The target was a transglycosylase SLT domain-containing protein from Devosiaceae, and the sequence used may be a single domain of it. The binding site was a mostly helical surface on which hydrophobic side chains lay among polar and charged ones, with a few loop residues alongside.

Target sequence: MTPAQRSVVWQNLFIALTRFESNYIPTVSFNETDFDPRLVERNGDPVISRGLLQISIGSANGYMCRIEDAQQLHDPETNLRCAVRIASRWVQRDGVITGGTAGAWRGMARYWSPFRRDDSRNSIMQSVRSSPGC

Starting binder, a 94-residue minibinder: GKKELAKEFLEYLKKMKEKFKKEPITAESILVSSLVTRIYLIKFAEKGDKEAEKLIEETLKFQLEAIEKGPESEEVRKKLFELYDKAIEYAKKI

Predicted structure:
């Protein structure tokens, strides 16, 4: 697969994932701490998943996304740039886009739950396999 | 609505055009900006807008060319700004 074909695969992958995470709405947020009170930021703040790819500030900065204000994650470019860095980290380490099972998720499934469910994962991967040059 | 979405898209495109004048064009910045642009265009294309569908195809073609030629080349830079100008004109008229 050429670098150009690989870039198309990445783009289709993120487009399909964004549909599942936010339905392309950059202003959505989800308070994870309301669902699981043990999930808190280091400073005690709630963990809030924000924006197109539902990224929280604490995890974003663990991937060197350099987010100064959590509201910046509602900016589409900021959110997607961070998502690319997160996905690249795990796909490079694990050698797969997605894989594993509970307790040992691999690739993008380490961060995004649509890859952890058969229906959503298959839908996303079908979109990728339908890409030109694949 | 559609008019508010078009205004958000226009503001994004203007912001990114100015950013690309000041900062290096990189493979990452092309990928991310192409993703954002495609996400806005998808919302119009889902409503049957054929011009939005054509612009999506043009952004993918540009991304392929930019990767093949290198994001730092003058040809890629010229095509990037031409694509942004075209998208800006589209966003203004809808």
């Amino acid at each position: 697969m050429t670098p150009a074909q690989r870039s198309v695969v990445w783009q289709n992958l993120f487009i399909a994932l964004t549909r599942f995470e936010s339905n392309y709405i950059p202003t959505v947020s989800f308070n994870e701490t309301d669902f699981d009170p043990r999930l808190v930021e280091r400073n005690g703040d709630p963990v809030i998943s924000r924006g197109l790819l539902q990224i929280s500030i604490g995890s974003a900065n663990g991937y060197m996304c350099r987010i100064e204000d959590a509201q910046q994650l509602h900016d589409p470019e900021t959110n997607l740039r961070c998502a690319v860095r997160i996905a690249s980290r795990w796909v490079q380490r694990d050698g797969v886009i997605t894989g594993g099972t509970a307790g040992a998720w691999r690739g993008m499934a380490r961060y995004w739950s649509p890859f952890r469910r058969d229906d959503s994962r298959n839908s996303i991967m079908q979109s990728v396999r339908s890409s030109p040059g694949c | 609505g559609k008019k508010e979405l078009a205004k958000e898209f226009l503001e994004y495109l203007k912001k990114m055009k100015e950013k690309f004048k000041k900062e290096p064009i990189t493979a990452e910045s092309i990928l991310v900006s192409s993703l954002v642009t495609r996400i806005y265009l998808i919302k119009f294309a889902e409503k049957g807008d054929k011009e939005a569908e054509k612009l999506i195809e043009e952004t993918l073609k540009f991304q392929l060319e930019a990767i093949e030629k290198g994001p730092e080349s003058e040809e890629v830079r010229k095509k990037l700004f031409e694509l942004y100008d075209k998208a800006i004109e589209y966003a203004k008229k809808i």

All structures were modeled rather than measured, so every effect on binding should be read as a prediction.

In the starting design, binder helix 2 lay across target residues Q11, F14, I15, Y24, L80 and V84. Helix 1 formed salt bridges with the target's D75 and E77, and helix 3 met its P3, A4, S7 and V8. Each variant was made from, and compared with, the best design so far, called the parent. All substitutions were in the binder.

Variant 1 carried S34T in helix 2, where the serine only grazed target Q11. Predicted affinity rose sharply, and the variant became the parent. The threonine formed a hydrogen bond to Q11, perhaps because its added methyl group held the hydroxyl in a suitable orientation.

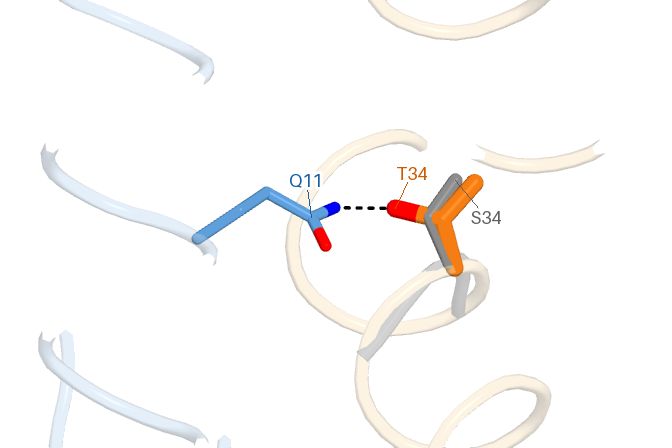
S34T beside target Q11, with the old side chain in gray, the new one in orange and the target residue in blue. Throughout, dashed lines are the polar contacts of just the one model drawn; the text follows the consensus of the predictions, so the two can differ.

Variant 2 introduced I67V in helix 3, where the isoleucine rested on target P3 and A4. There was a large fall in predicted affinity, and the parent was kept. Valine still reached both residues, while binder I39 replaced V32 in contact with target L80. The smaller side chain may have fitted less snugly in this parent, but the contacts did not explain so large a loss.

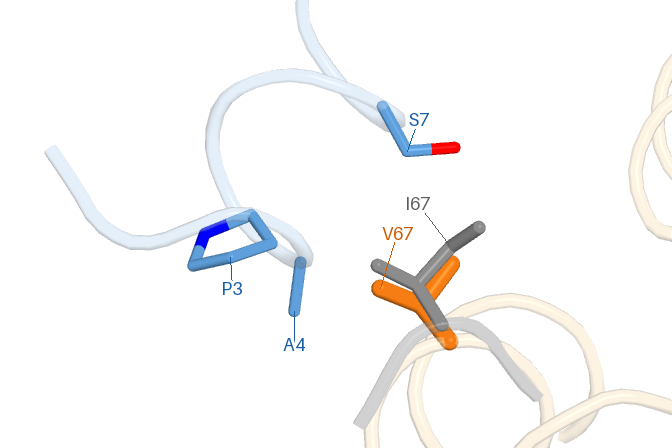
I67V with target P3, A4 and S7.

Variant 3 combined L31I and R38K in helix 2. The leucine had lain against target Q11 and V84, and the arginine had hydrogen-bonded to target Q11 and N12 while touching I15. Predicted affinity fell, so neither substitution was retained. Isoleucine met target S7 and Q11 but left V84, and lysine lost the bond to N12. Lysine's single amino group probably bridged neighboring amides less well than arginine's guanidinium, although either substitution could have caused the decline.

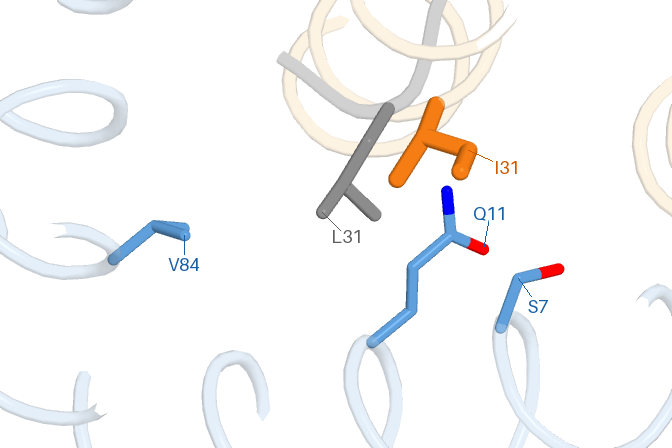
L31I with target S7, Q11 and V84.

In variant 4, S33H replaced a helix 2 serine that brushed target E77, and L64Y replaced a helix 3 leucine seated on target A4 and V8. The pair lowered predicted affinity greatly and was discarded. Histidine found no stable partner, whereas tyrosine kept the leucine's contacts and added target Q5. One or both rings may have been too bulky for their surroundings.

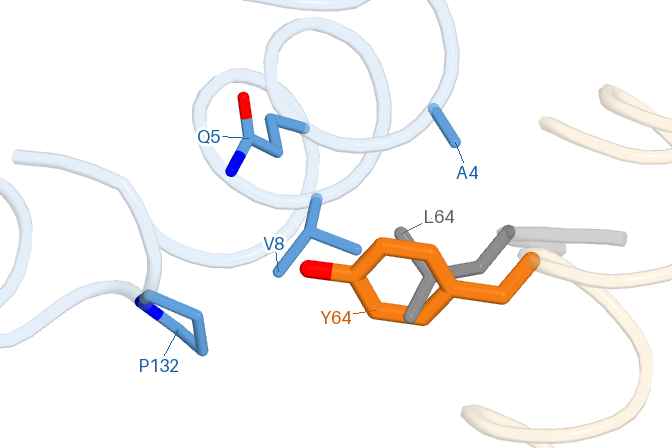
L64Y with target A4, Q5, V8 and P132.

Variant 5 paired Q63Y with I67V in helix 3. The glutamine had hydrogen-bonded to target S7 and Q11, and the isoleucine had covered target P3 and A4. Predicted affinity rose, and both substitutions were carried forward. Tyrosine lay against S7 and Q11 without the hydrogen bonds, and valine shifted to S7. Because I67V alone had been unfavorable, the gain probably came from the tyrosine, by itself or by changing how the valine fitted.

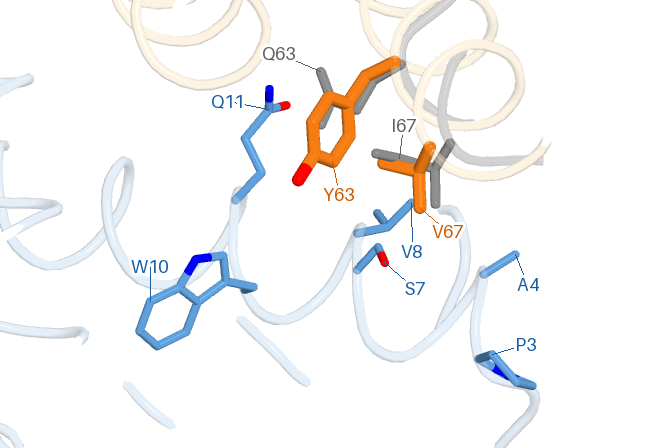
Q63Y and I67V with target P3, A4, S7, V8, W10 and Q11.

Variant 6 made the substitutions L31F and Y63L. In the parent, the leucine contacted target W10, Q11 and V84, and the tyrosine contacted target S7 and Q11. A rise in predicted affinity made this the new parent. F31 kept the old contacts, extended to target S7 and F14, and formed a backbone hydrogen bond with Q11. Binder L63 and L60 both reached target V8, and V67 settled on target P3 and A4. The phenyl ring plausibly filled the space between the target's W10, F14 and V84 more fully, though its contribution was not isolated.

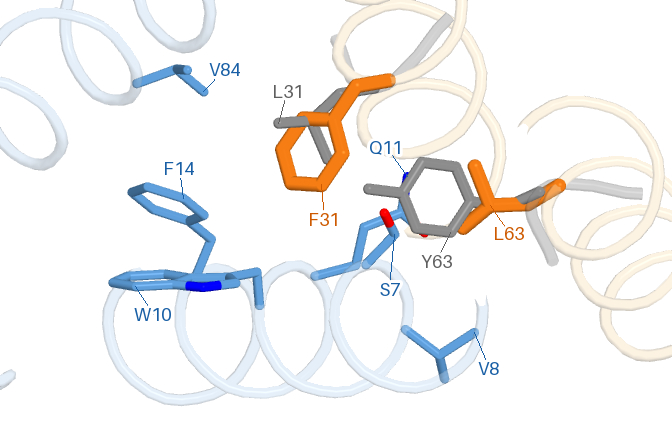
L31F and Y63L with target S7, V8, W10, Q11, F14 and V84.

Variant 7 carried E28Y and I39L in helix 2. The glutamate had touched target R81 and formed a salt bridge with R85, while the isoleucine had sat against target I15, T18 and Y24. Predicted affinity fell, and the parent stood. Tyrosine bonded to the backbone of R81 and touched target V84, but the salt bridge was gone. Leucine added target L80 as binder V32 lost it. The missing charge pair or the altered packing could have been responsible.

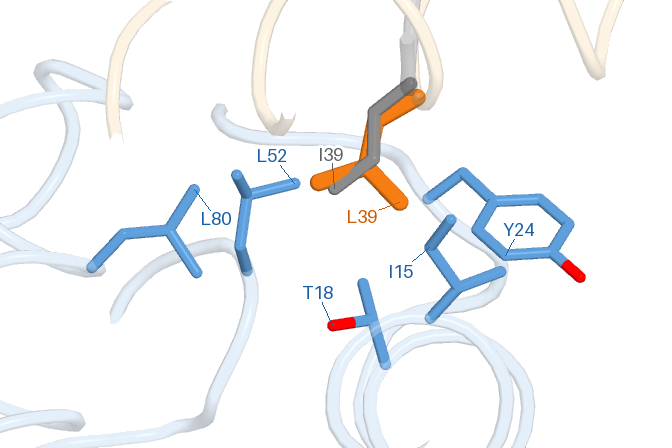
I39L with target I15, T18, Y24, L52 and L80.

Variant 8 coupled the same I39L with Y40R, at a helix 2 tyrosine that made only glancing contact with target P76. This combination also brought predicted affinity down and was dropped. Arginine reached target P26, and leucine again took over target L80 from binder V32. Hydrogen bonds from binder Y12 to target E77 and from binder K43 to the target Y24 backbone disappeared. Two declines sharing I39L suggested that isoleucine's shape suited this position, although leucine was never tested alone.

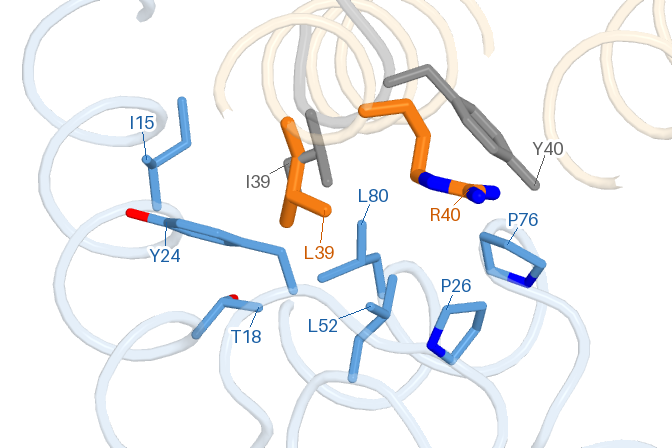
I39L and Y40R with target I15, T18, Y24, P26, P76 and L80.

Variant 9 combined F31V and V32Y in helix 2. The phenylalanine had spanned target S7, W10, Q11, F14 and V84, and the valine had met target E77, L80 and R81. Predicted affinity fell, leaving the parent in place. V31 retained only the backbone hydrogen bond with Q11, while Y32 added V84 to the old valine's contacts. A ring at the neighboring position apparently could not replace the one removed.

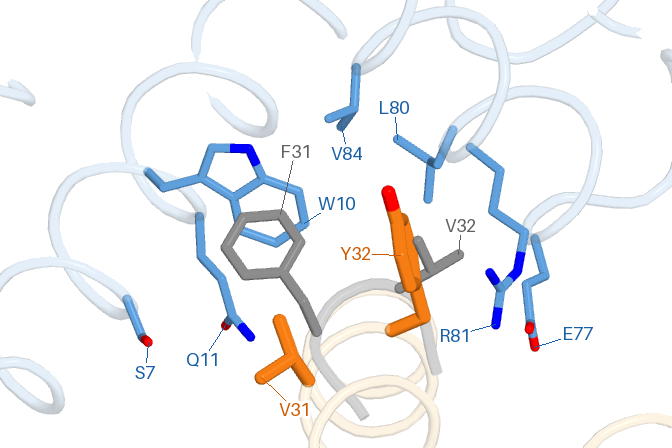
F31V and V32Y with target S7, W10, Q11, E77, L80, R81 and V84.

In variant 10, F31L replaced that same phenylalanine, and L63K replaced the leucine lying on target S7, V8 and Q11. The result was a fall in predicted affinity, and neither was adopted. L31 touched only target Q11 and V84. Lysine hydrogen-bonded to S7 but gave up the leucine's packing, and binder L60 lost V8. The new polar bond probably did not offset the smaller nonpolar contact.

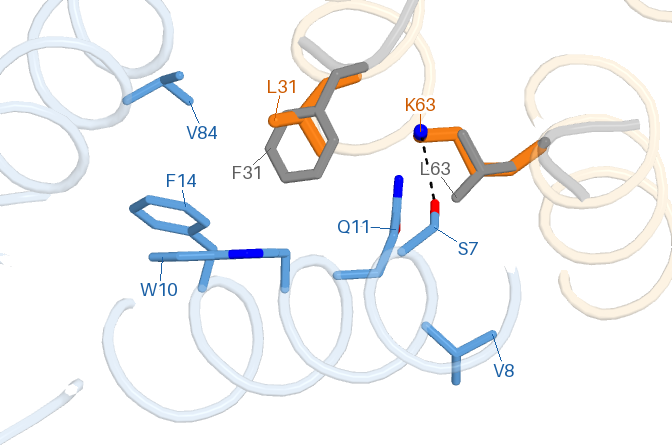
F31L and L63K with target S7, V8, W10, Q11, F14 and V84.

Variant 11 joined F31I with R38I, replacing the ring beside target W10 and F14 and the arginine bonded to target Q11 and N12. Predicted affinity fell steeply, and the parent was retained. I31 kept only the backbone bond with Q11, and I38 only the contact with target I15. Losing aromatic packing and the arginine's hydrogen bonds together likely accounted for the size of the effect.

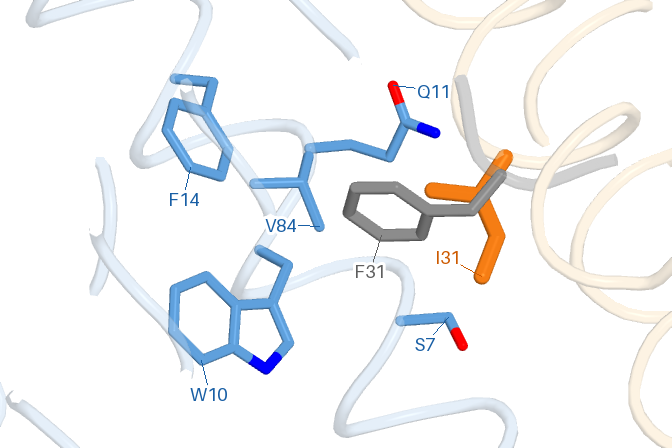
F31I with target S7, W10, Q11, F14 and V84.

Variant 12 carried K19G in helix 1, where the lysine lay near the similarly charged target R81. Predicted affinity was essentially unchanged, so lysine stayed. Glycine made no lasting target contact. Any relief of repulsion may have been small, or canceled by glycine's poor helix propensity.

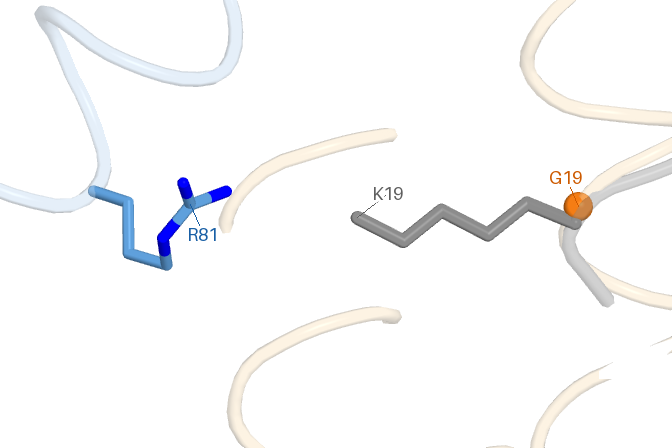
K19G with target R81.

Variant 13 introduced L64I at the leucine resting on target A4 and V8. Predicted affinity held about level, and the substitution was not kept. Isoleucine touched the same residues, suggesting that either aliphatic isomer could cover this small nonpolar patch.

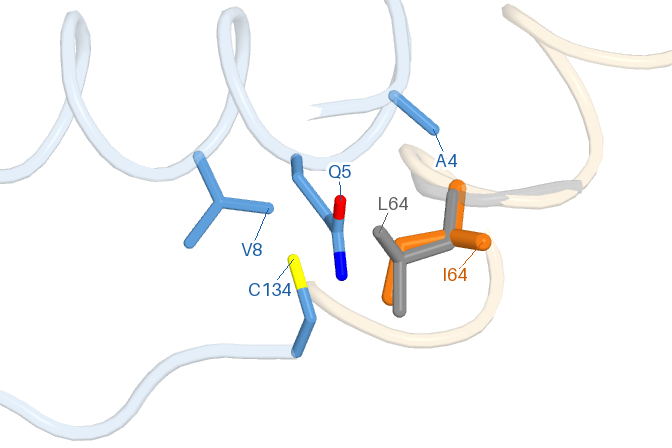
L64I with target A4, Q5, V8 and C134.

Variant 14 placed L35H and I39H in the middle of helix 2. The leucine had contacted target Q11, F14, I15 and L80, and the isoleucine target I15, T18 and Y24. A large drop in predicted affinity ruled the pair out. H35 kept its neighbors, but H39 left I15 and T18 for target L52 and a hydrogen bond to the Y24 backbone. Binder F31 also lost target F14 and V84. Burying polar imidazole rings on this hydrophobic surface was probably costly.

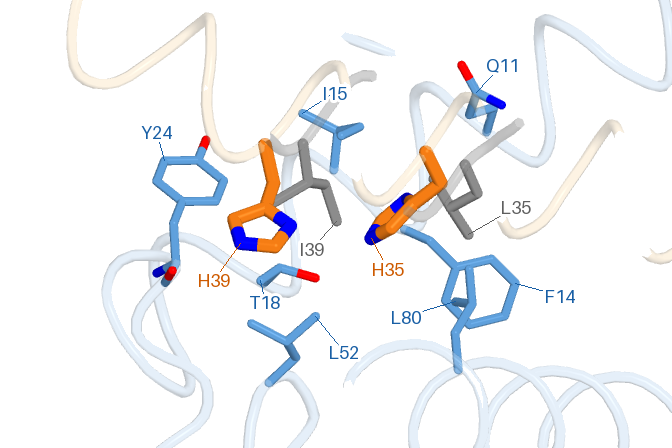
L35H and I39H with target Q11, F14, I15, T18, Y24, L52 and L80.

Variant 15 tested L63I at the leucine adjoining target S7, V8 and Q11. Little changed in predicted affinity, and the parent remained. Isoleucine only skimmed those residues, which implied that tight packing here was not essential.

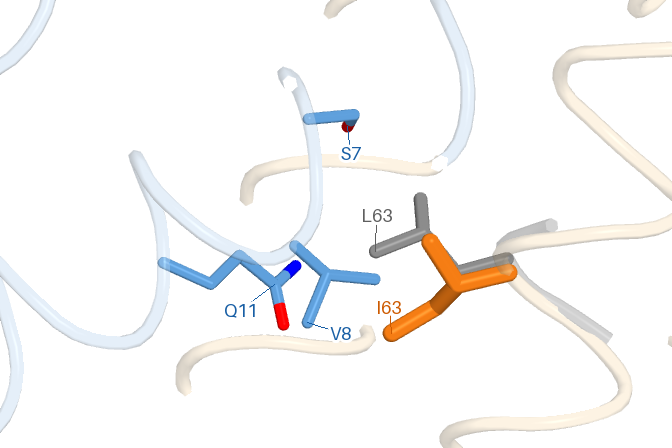
L63I with target S7, V8 and Q11.

Variant 16 carried Y12N in helix 1, where the tyrosine leaned on target E77 and hydrogen-bonded to it. Predicted affinity stayed about the same, and tyrosine was retained. Asparagine touched target P76 instead, while E77 gained a salt bridge with binder K19 and a contact with binder V36. These may have compensated for the lost bond.

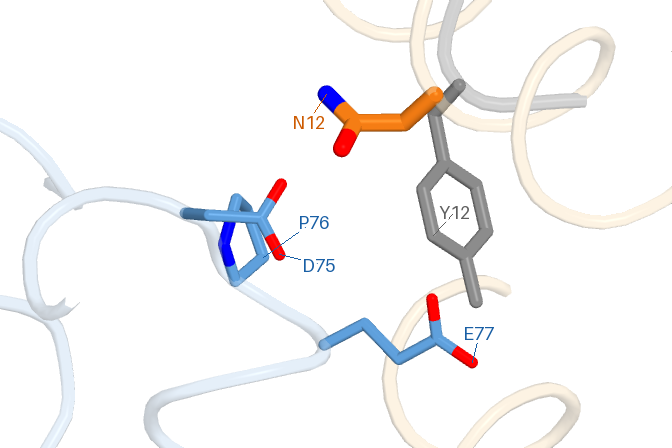
Y12N with target D75, P76 and E77.

The best design overall was variant 6, which differed from the start by L31F, S34T, Q63L and I67V. Its predicted affinity was far above that of the starting binder, and its interface was modeled with confidence.

Final binder sequence: GKKELAKEFLEYLKKMKEKFKKEPITAESIFVSTLVTRIYLIKFAEKGDKEAEKLIEETLKFLLEAVEKGPESEEVRKKLFELYDKAIEYAKKI

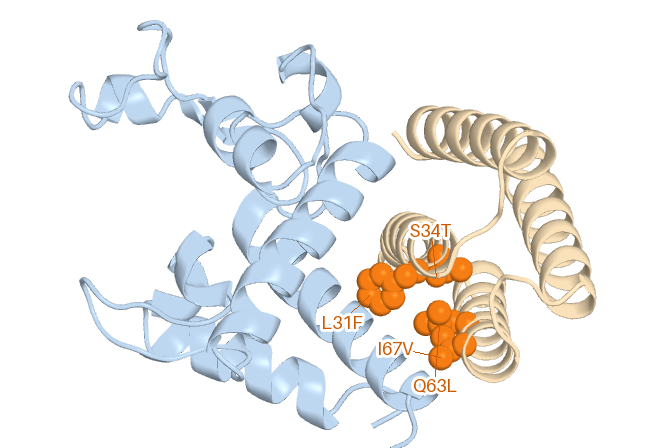
The final complex, with the target in pale blue, the binder in pale orange and the side chains that differ from the start as orange spheres.

Against this target, the predictions favored an interface carried by binder helix 2, with nonpolar packing beside well-placed hydrogen bonds. The clearest preference was for threonine at 34, bonded to target Q11. Paired substitutions pointed less directly to phenylalanine at 31 against target W10, F14 and V84, and to leucine at 35 and isoleucine at 39 around target I15. They also supported arginine at 38, bridging target Q11 and N12, and possibly glutamate at 28 opposite target R85. On helix 3, leucine or isoleucine served at 63 and 64, while valine at 67 was accepted only alongside a change at 63. Helix 1 positions 12 and 19 tolerated the substitutions tried. The predictions disfavored variants with smaller side chains at 31 or 38, histidines at 35 and 39, lysine at 63, or bulky rings at 33 and 64.